Interviewer: The target is a bacterial DUF503 domain-containing protein.

Target sequence: MLVAVLIAELLFPDAASLKDKRRRLSGLVARIRANYPVSVAEVGGQDLWQRGTVGAALVTTDGRLARSMLDRIAGGIGRDGEVELLSSRVEFFYPEGSETE

Starting minibinder sequence: MSKEEKELRRLKNKALKKIFENWKKAGKSNKDIRKVMIVAIYIAEIIEEAPVSNKLKDKLYKKLKASGKSLKGVKDFQDEALEEIAEYLQ

This is the structural model for those sequences.
């Protein structure tokens, strides 16, 4: 069993207000939740108009499937131009072992 | 890897393990466990990469472990950890 987490740093190009940024972020989060069996949380940048940090997580026994899924989520973030992916990383946590990657 | 770096890695993993196990033992939903682990892992990475002393990292990992009784507690610790790191670097 492992916890797999994607941490994604986001840009919201030309966002004109905090309300606009939050609308774009809410749309992204809804799309991810609708298409993938993950939990999503905003972890930073809540007060910034054009930046934000989000995490997406799943608990699984299959680390390869989890990485593939999280990589696909990251690759789809920028498809409509309202949100741009600045960087991302995938972290694994093994609650029952000492393996760390 | 130095003995100190190895011990810091153990403290990081121990803190994350304790938070996960406590929430699972308390019967929290998988959704809630995933959310707290997102925040806890994010903070642990900030601590690991921070250009601060190993002694401060040790302190922060122990505080992370203690903060994990609620999502609010972990989020409040995030703010505290960022402030402590910033003060160290002033």
């Amino acid at each position: 069993m492992l916890v797999a987490v994607l941490i994604a740093e986001l840009l919201f190009p030309d966002a004109a207000s905090l309300k606009d940024k939050r609308r774009r972020l809410s749309g992204l989060v809804a799309r991810i939740r609708a298409n993938y069996p993950v939990s999503v949380a905003e972890v930073g940048g809540q007060d910034l108009w054009q930046r934000g940090t989000v995490g997406a997580a799943l608990v699984t026994t299959d680390g390869r499937l989890a990485r593939s899924m999280l990589d696909r989520i990251a690759g789809g973030i920028g498809r409509d131009g309202e949100v741009e992916l600045l960087s991302s990383r995938v972290e694994f946590f093994y609650p029952e072992g000492s393996e760390t990657e | 890897m130095s003995k100190e770096e190895k011990e810091l890695r153990r403290l990081k993993n121990k803190a994350l393990k304790k938070i996960f196990e406590n929430w699972k033992k308390a019967g929290k939903s998988n959704k809630d466990i995933r959310k707290v682990m997102i925040v806890a892992i994010y903070i642990a990475e900030i601590i690991e990469e921070a250009p601060v002393s190993n002694k401060l990292k040790d302190k922060l990992y122990k505080k992370l472990k203690a903060s994990g009784k609620s999502l609010k507690g972990v989020k409040d610790f995030q703010d505290e950890a960022l402030e402590e790191i910033a003060e160290y670097l002033q």

Designer: All structures and outcomes here are computed predictions, plausible but unconfirmed by measurement.

Interviewer: What does Met37Leu, in the binder's second helix, do?

Designer: It comes out behind in the prediction, so the starting design remains the reference, the best so far and the base for each edit. Met37 rests against the target's Phe93, and with leucine the binder has no reliable placement. The shorter, branched side chain may fit that ring less well.

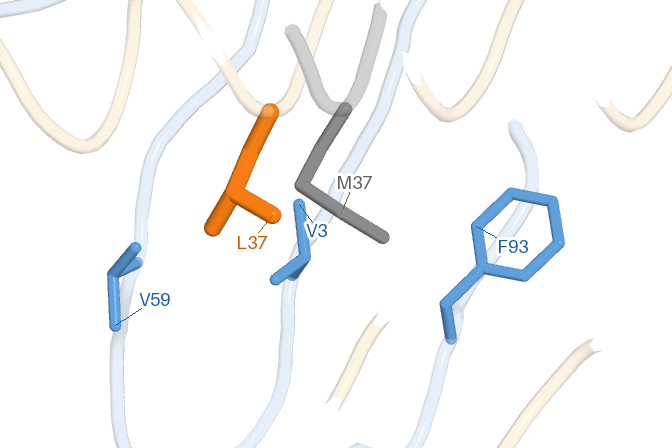
Met37Leu near target Val3, Val59 and Phe93, with the old side chain gray, the new one orange and target residues blue. Throughout, dashed lines are the polar contacts of just the one model drawn; some don't hold up in repeat predictions, and the text doesn't count them.

Interviewer: And Tyr42Ile, on the same helix?

Designer: This mutant falls behind too. Tyr42 lies across the target's strand residues Ile7, Val43 and Thr53, whereas isoleucine leaves the docking uncertain. It is hydrophobic, but probably lacks the ring's reach and breadth.

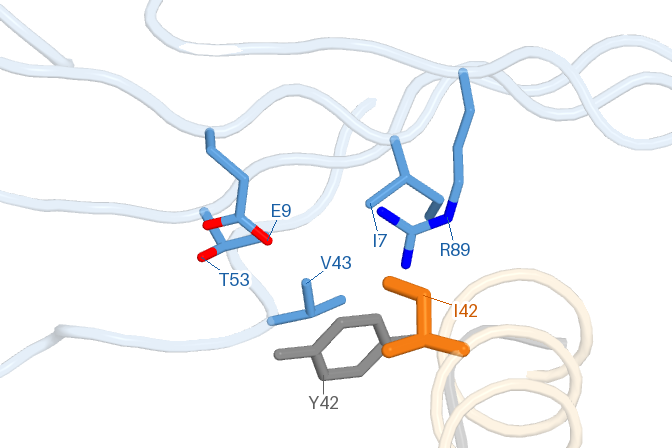
Tyr42Ile, overlaid on the reference pose, with target Ile7, Val43 and Thr53.

Interviewer: How does Leu16Met fare, in the first helix?

Designer: It comes out behind the reference. Leu16 also touches the target's Phe93, and no convincing complex emerges with methionine. A more flexible chain may support that ring less firmly.

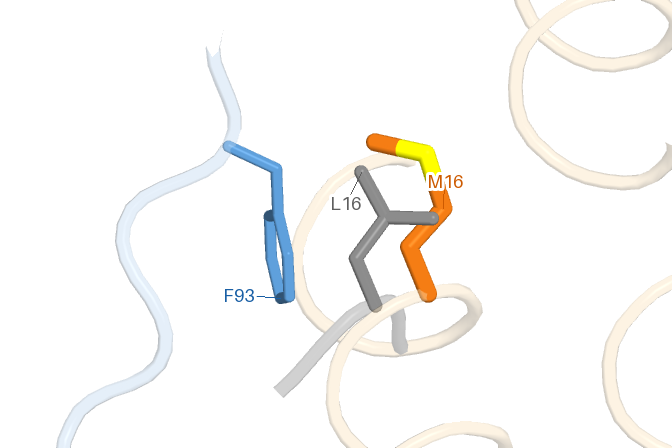
Leu16Met beside target Phe93.

Interviewer: What about Leu16Ile?

Designer: The prediction puts it behind as well. Leucine's contact with target Phe93 gives way to an uncertain binding mode. Isoleucine has the same volume but branches closer to the backbone, so both substitutions suggest that leucine's particular shape matters.

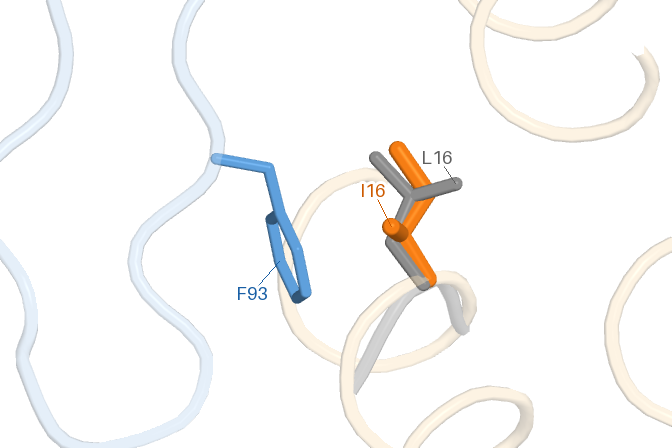
Leu16Ile, overlaid on the reference pose, with target Phe93.

Interviewer: Back on the second helix, what happens with Met37Ile?

Designer: It trails the reference. As with leucine here, the binder cannot be placed with confidence, so there are no new contacts to interpret. Methionine's long, unbranched chain may simply reach the target's Phe93 more comfortably.

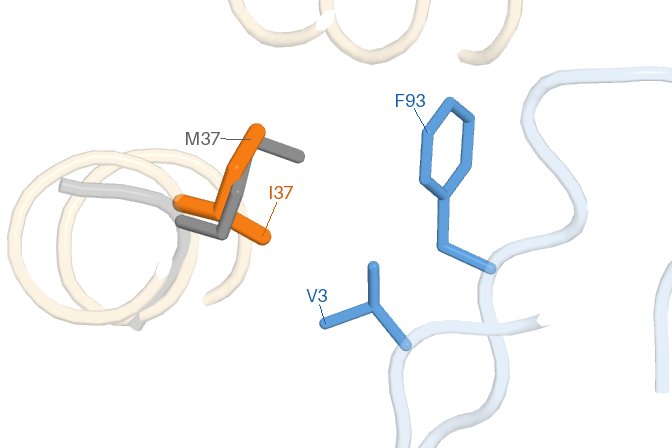
Met37Ile, overlaid on the reference pose, with target Val3 and Phe93.

Interviewer: Where does Ile38Gln land?

Designer: Behind the reference. Ile38 sits on the target's strands at Ser39, Val40, Ala41, Gly55, Ala56 and Ala57, a patch of mostly small side chains. Glutamine yields no dependable pose, perhaps because its amide would be buried without hydrogen-bond partners.

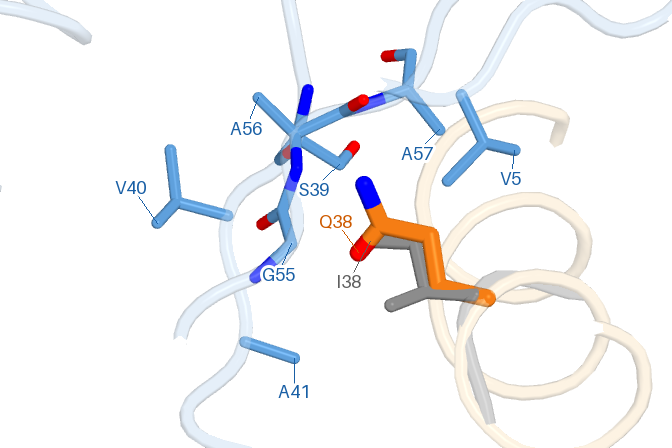
Ile38Gln, overlaid on the reference pose, with target Ser39, Ala41, Gly55 and Ala57.

Interviewer: What does Glu45Asp do?

Designer: It comes out behind. Glu45, on the second helix, forms a salt bridge with the target's Arg89 but also presses against the target's like-charged Glu91. With aspartate the complex is uncertain. Shortening the chain might weaken the bridge while keeping the repulsion.

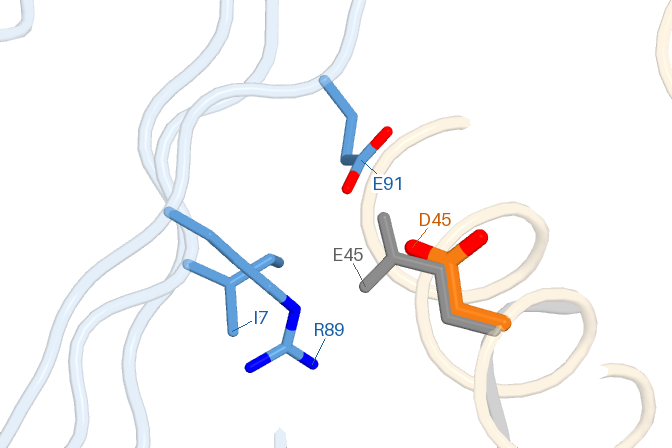
Glu45Asp, overlaid on the reference pose, with target Arg89 and Glu91.

Interviewer: And Ile38Leu?

Designer: That mutant also finishes behind. Isoleucine's fit over the target's Ala41 and Gly55 region is replaced by no clear arrangement. Since leucine is hydrophobic, polarity cannot explain both losses here, and I infer that the patch prefers isoleucine's shape.

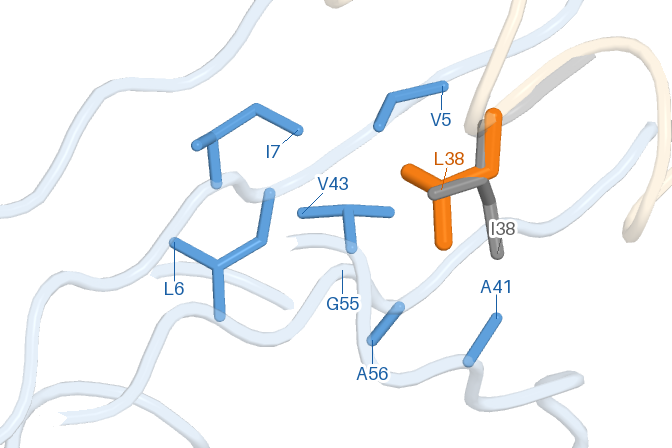
Ile38Leu, overlaid on the reference pose, with target Val5, Ala41 and Gly55.

Interviewer: How does Glu45Arg compare?

Designer: It comes out far ahead in the prediction and becomes the reference. Arginine forms a salt bridge with the target's Glu91, formerly a like-charged neighbor, and now lies against the target's positive Arg89. Target Val5 also switches from binder Ile41 to Ile38. Either charge meets both attraction and repulsion here, but pairing with Glu91 appears to be the better trade.

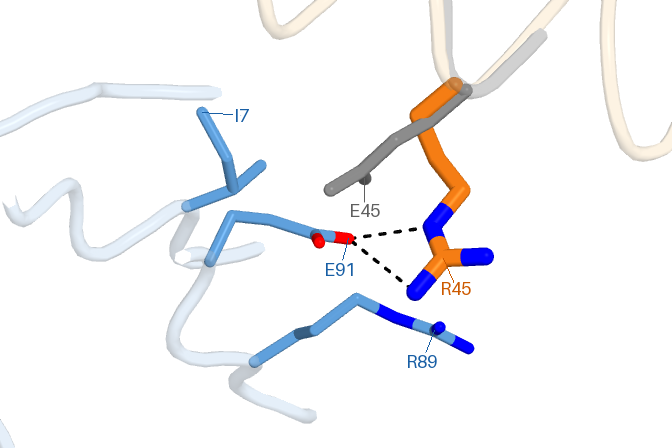
Glu45Arg with target Ile7, Arg89 and Glu91.

Interviewer: With Arg45 in place, what does Met37Ile do?

Designer: It falls behind the new reference. This time there is a clear pose, and isoleucine touches target Phe93 as methionine does. Nearby contacts shift: binder Lys17 and Phe20 reach that ring, Phe20 leaves target Val3, and target Val5 returns from Ile38 to Ile41. Branching may disturb how the neighbors settle.

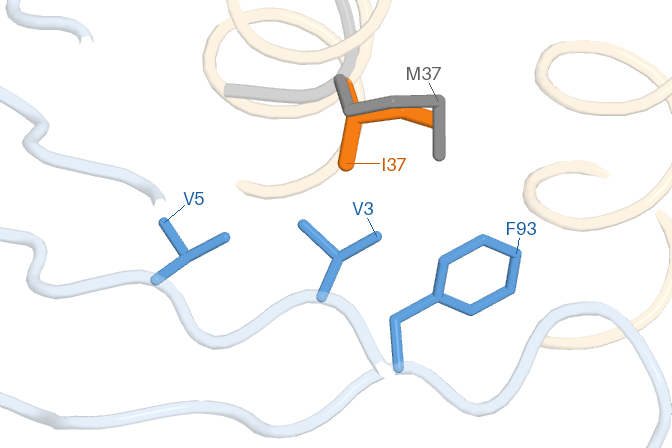
Met37Ile with target Val3, Val5 and Phe93.

Interviewer: What is the result for Tyr42Asn?

Designer: It ends up far behind. Asparagine still touches the target's Ile7 and Val43 but loses Thr53. Binder Arg45 also loses its bridge to target Glu91, although Ile41 regains target Val5. Together with the isoleucine mutant, this suggests that the large ring helps seat this stretch of helix.

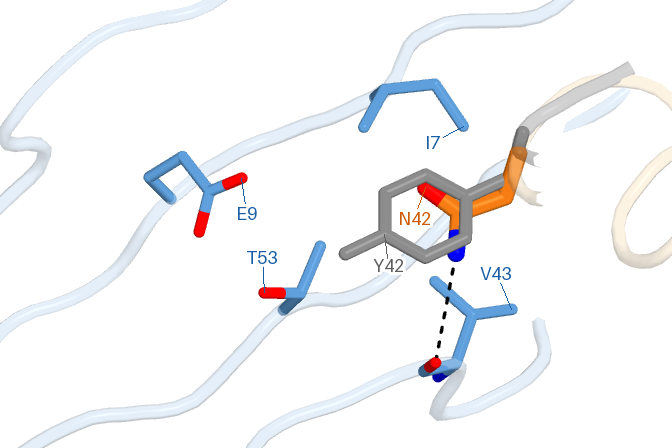
Tyr42Asn with target Ile7, Val43 and Thr53.

Interviewer: And Arg45Pro?

Designer: The prediction places it far behind. Proline keeps a contact with the target's Arg89 but cannot form the salt bridge to Glu91. It also lacks the backbone amide hydrogen that a helix relies on, so it may distort the main binding helix.

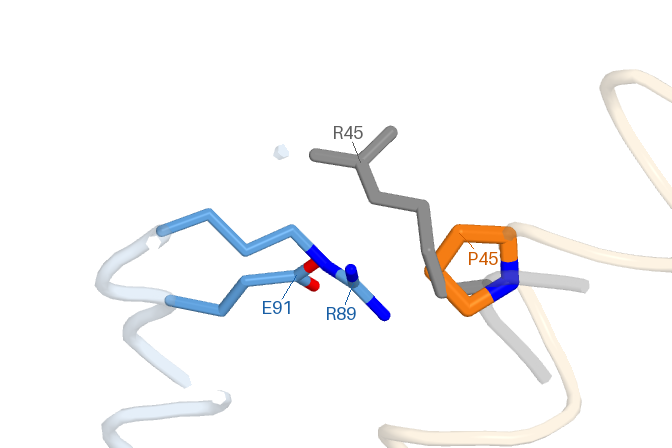
Arg45Pro with target Arg89 and Glu91.

Interviewer: Over on the fourth helix, how does Gln78Met do?

Designer: It comes out behind. Gln78 makes a hydrogen bond to the backbone of the target's Val43, while methionine only leans against that residue. A backbone polar group is generally best served by a polar partner, and nonpolar contact apparently does not compensate.

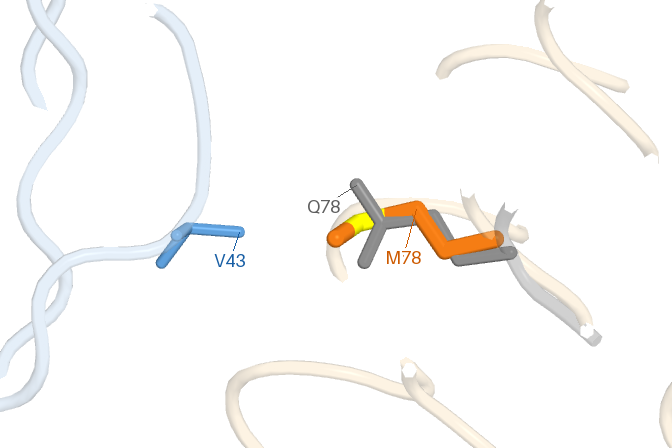
Gln78Met beside target Val43.

Interviewer: What about Phe20Ser, in the first helix?

Designer: This mutant drops far behind. In the reference, Phe20 nestles among the target's Met1, Val3 and Pro95, and with serine no trustworthy pose remains. A small polar side chain presumably leaves that hydrophobic patch uncovered.

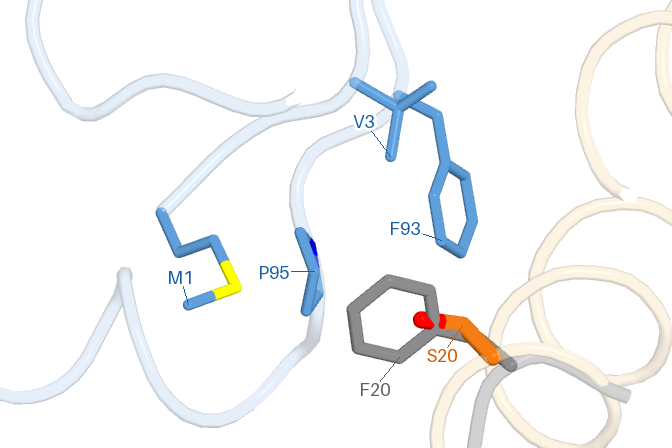
Phe20Ser with target Met1, Val3, Phe93 and Pro95.

Interviewer: What happens with Val39Trp, in the second helix?

Designer: It moves far ahead, and the reference now carries Val39Trp/Glu45Arg. Valine only grazes the target's Val43, whereas tryptophan lies against both Glu42 and Val43. Binder Ile41 regains target Val5, and Ile38 trades target Ala41 for Ser39. The broad indole ring probably covers surface that valine is too short to reach.

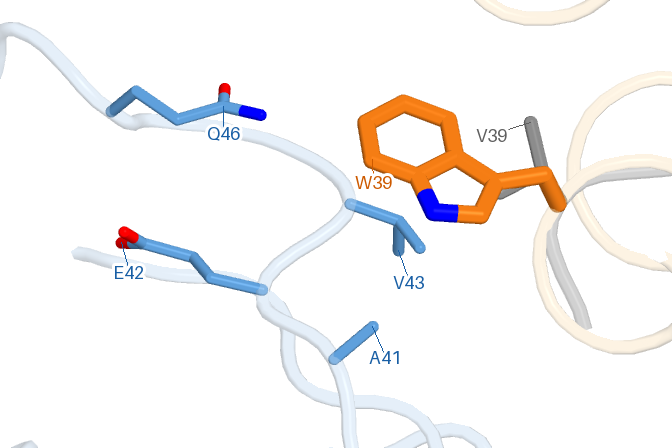
Val39Trp with target Ala41, Glu42, Val43 and Gln46.

Interviewer: And Ile41Trp, on that helix too?

Designer: It comes out far behind. Tryptophan keeps isoleucine's contacts with the target's Val5 and Glu91 and adds Phe93, while binder Ile38 loses target Val40. Those changes do not readily explain so large a loss. One possibility is that the ring crowds an already filled part of the interface.

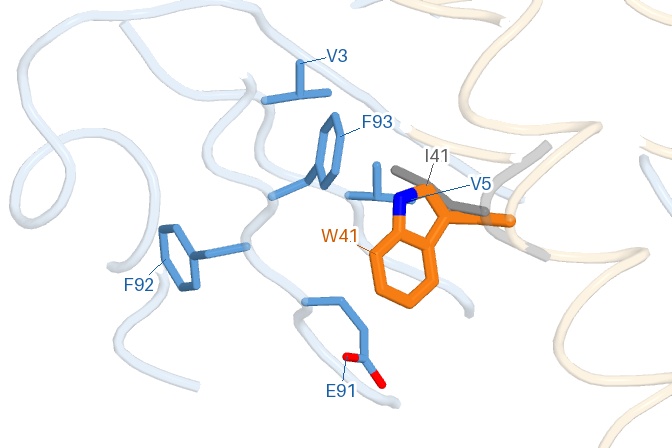
Ile41Trp with target Val5, Glu91 and Phe93.

Interviewer: Where does Glu21Ala, in the first helix, come out?

Designer: About level, so it is not carried forward. Glu21 merely brushes the target's Pro95, and alanine has no consistent partner. Binder Lys17 picks up target Phe93 and Trp39 picks up target Ala41, with no evident benefit. Position 21 seems peripheral.

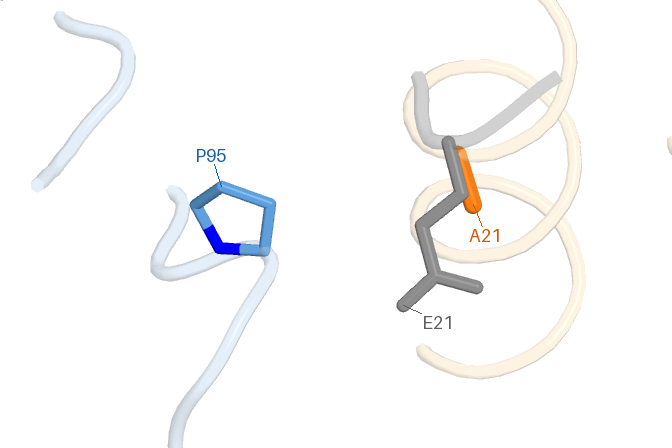
Glu21Ala beside target Pro95.

Interviewer: How about Lys17Arg, one helical turn away?

Designer: It ranks behind the reference. Lysine rests against the target's Pro95, while arginine makes a hydrogen bond to that residue's backbone instead. The contacts leave the loss unexplained, though a hydrogen bond that competes with water may be worth less than the packing it replaces.

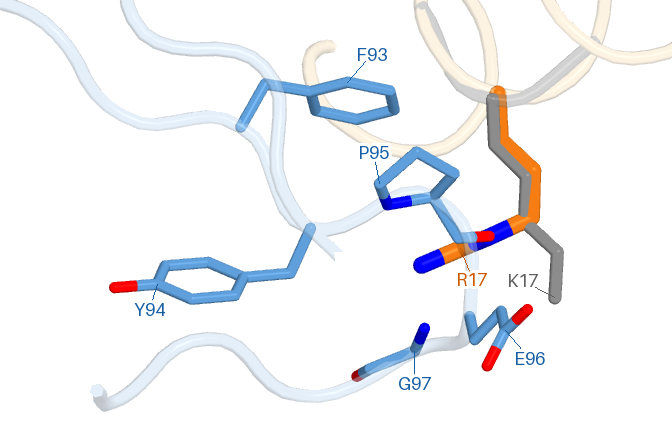
Lys17Arg with target Phe93, Tyr94, Pro95 and Glu96.

Interviewer: What does Arg34Ala do, in the second helix?

Designer: It comes out ahead and is kept. Arginine hydrogen-bonds to the target's Ser39 and touches Ala57, Leu58 and Val59, while alanine retains only Ala57 and Leu58. However, the binder's Phe20, Asn30 and Ile33 now all reach target Val59. Removing the long side chain may let those neighbors settle closer, outweighing the lost hydrogen bond.

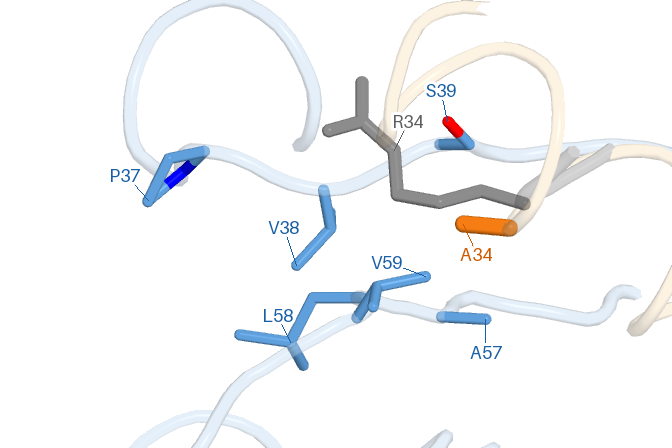
Arg34Ala with target Ser39, Ala57, Leu58 and Val59.

Interviewer: Which design is best overall?

Designer: The Arg34Ala/Val39Trp/Glu45Arg mutant, which comes out far ahead of the start and has a confidently predicted interface.

Final sequence: MSKEEKELRRLKNKALKKIFENWKKAGKSNKDIAKVMIWAIYIARIIEEAPVSNKLKDKLYKKLKASGKSLKGVKDFQDEALEEIAEYLQ

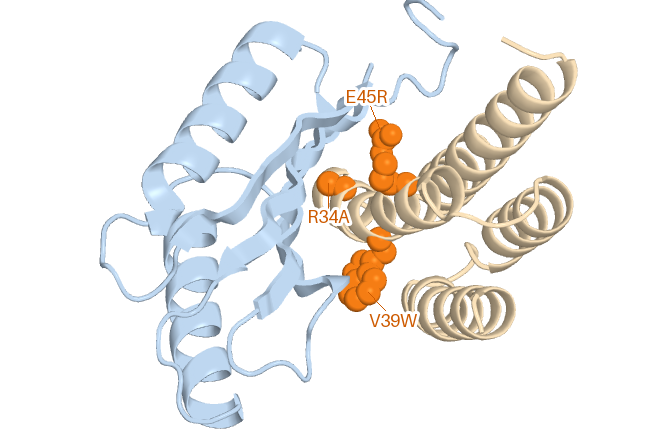
The whole final complex, with the target pale blue, the binder pale orange and side chains that differ from the start as orange spheres.

Interviewer: So what does this target want from a binder?

Designer: The predictions favor a helix laid across the target's strands with closely fitted hydrophobic side chains. On the binder, that means unbranched Met37 by target Phe93, Ile38 over the small residues around target Gly55, and moderately sized Ile41 on target Val5. Large rings suit positions 39 and 42, with tryptophan on target Glu42 and Val43, and tyrosine spanning target Ile7, Val43 and Thr53. From the first helix, Leu16 meets target Phe93, and Phe20 covers target Val3, Val59 and Pro95.

They also favor a small residue at binder position 34, arginine at 45 to pair with target Glu91, and glutamine at 78 to hydrogen-bond to the target's backbone. They disfavor polar replacements at 20, 38 and 42, tryptophan at 41, and an acid or proline at 45. Even conservative swaps at 16, 17, 37 and 38 come out behind, so predicted binding appears to depend on side-chain shape as well as chemical class.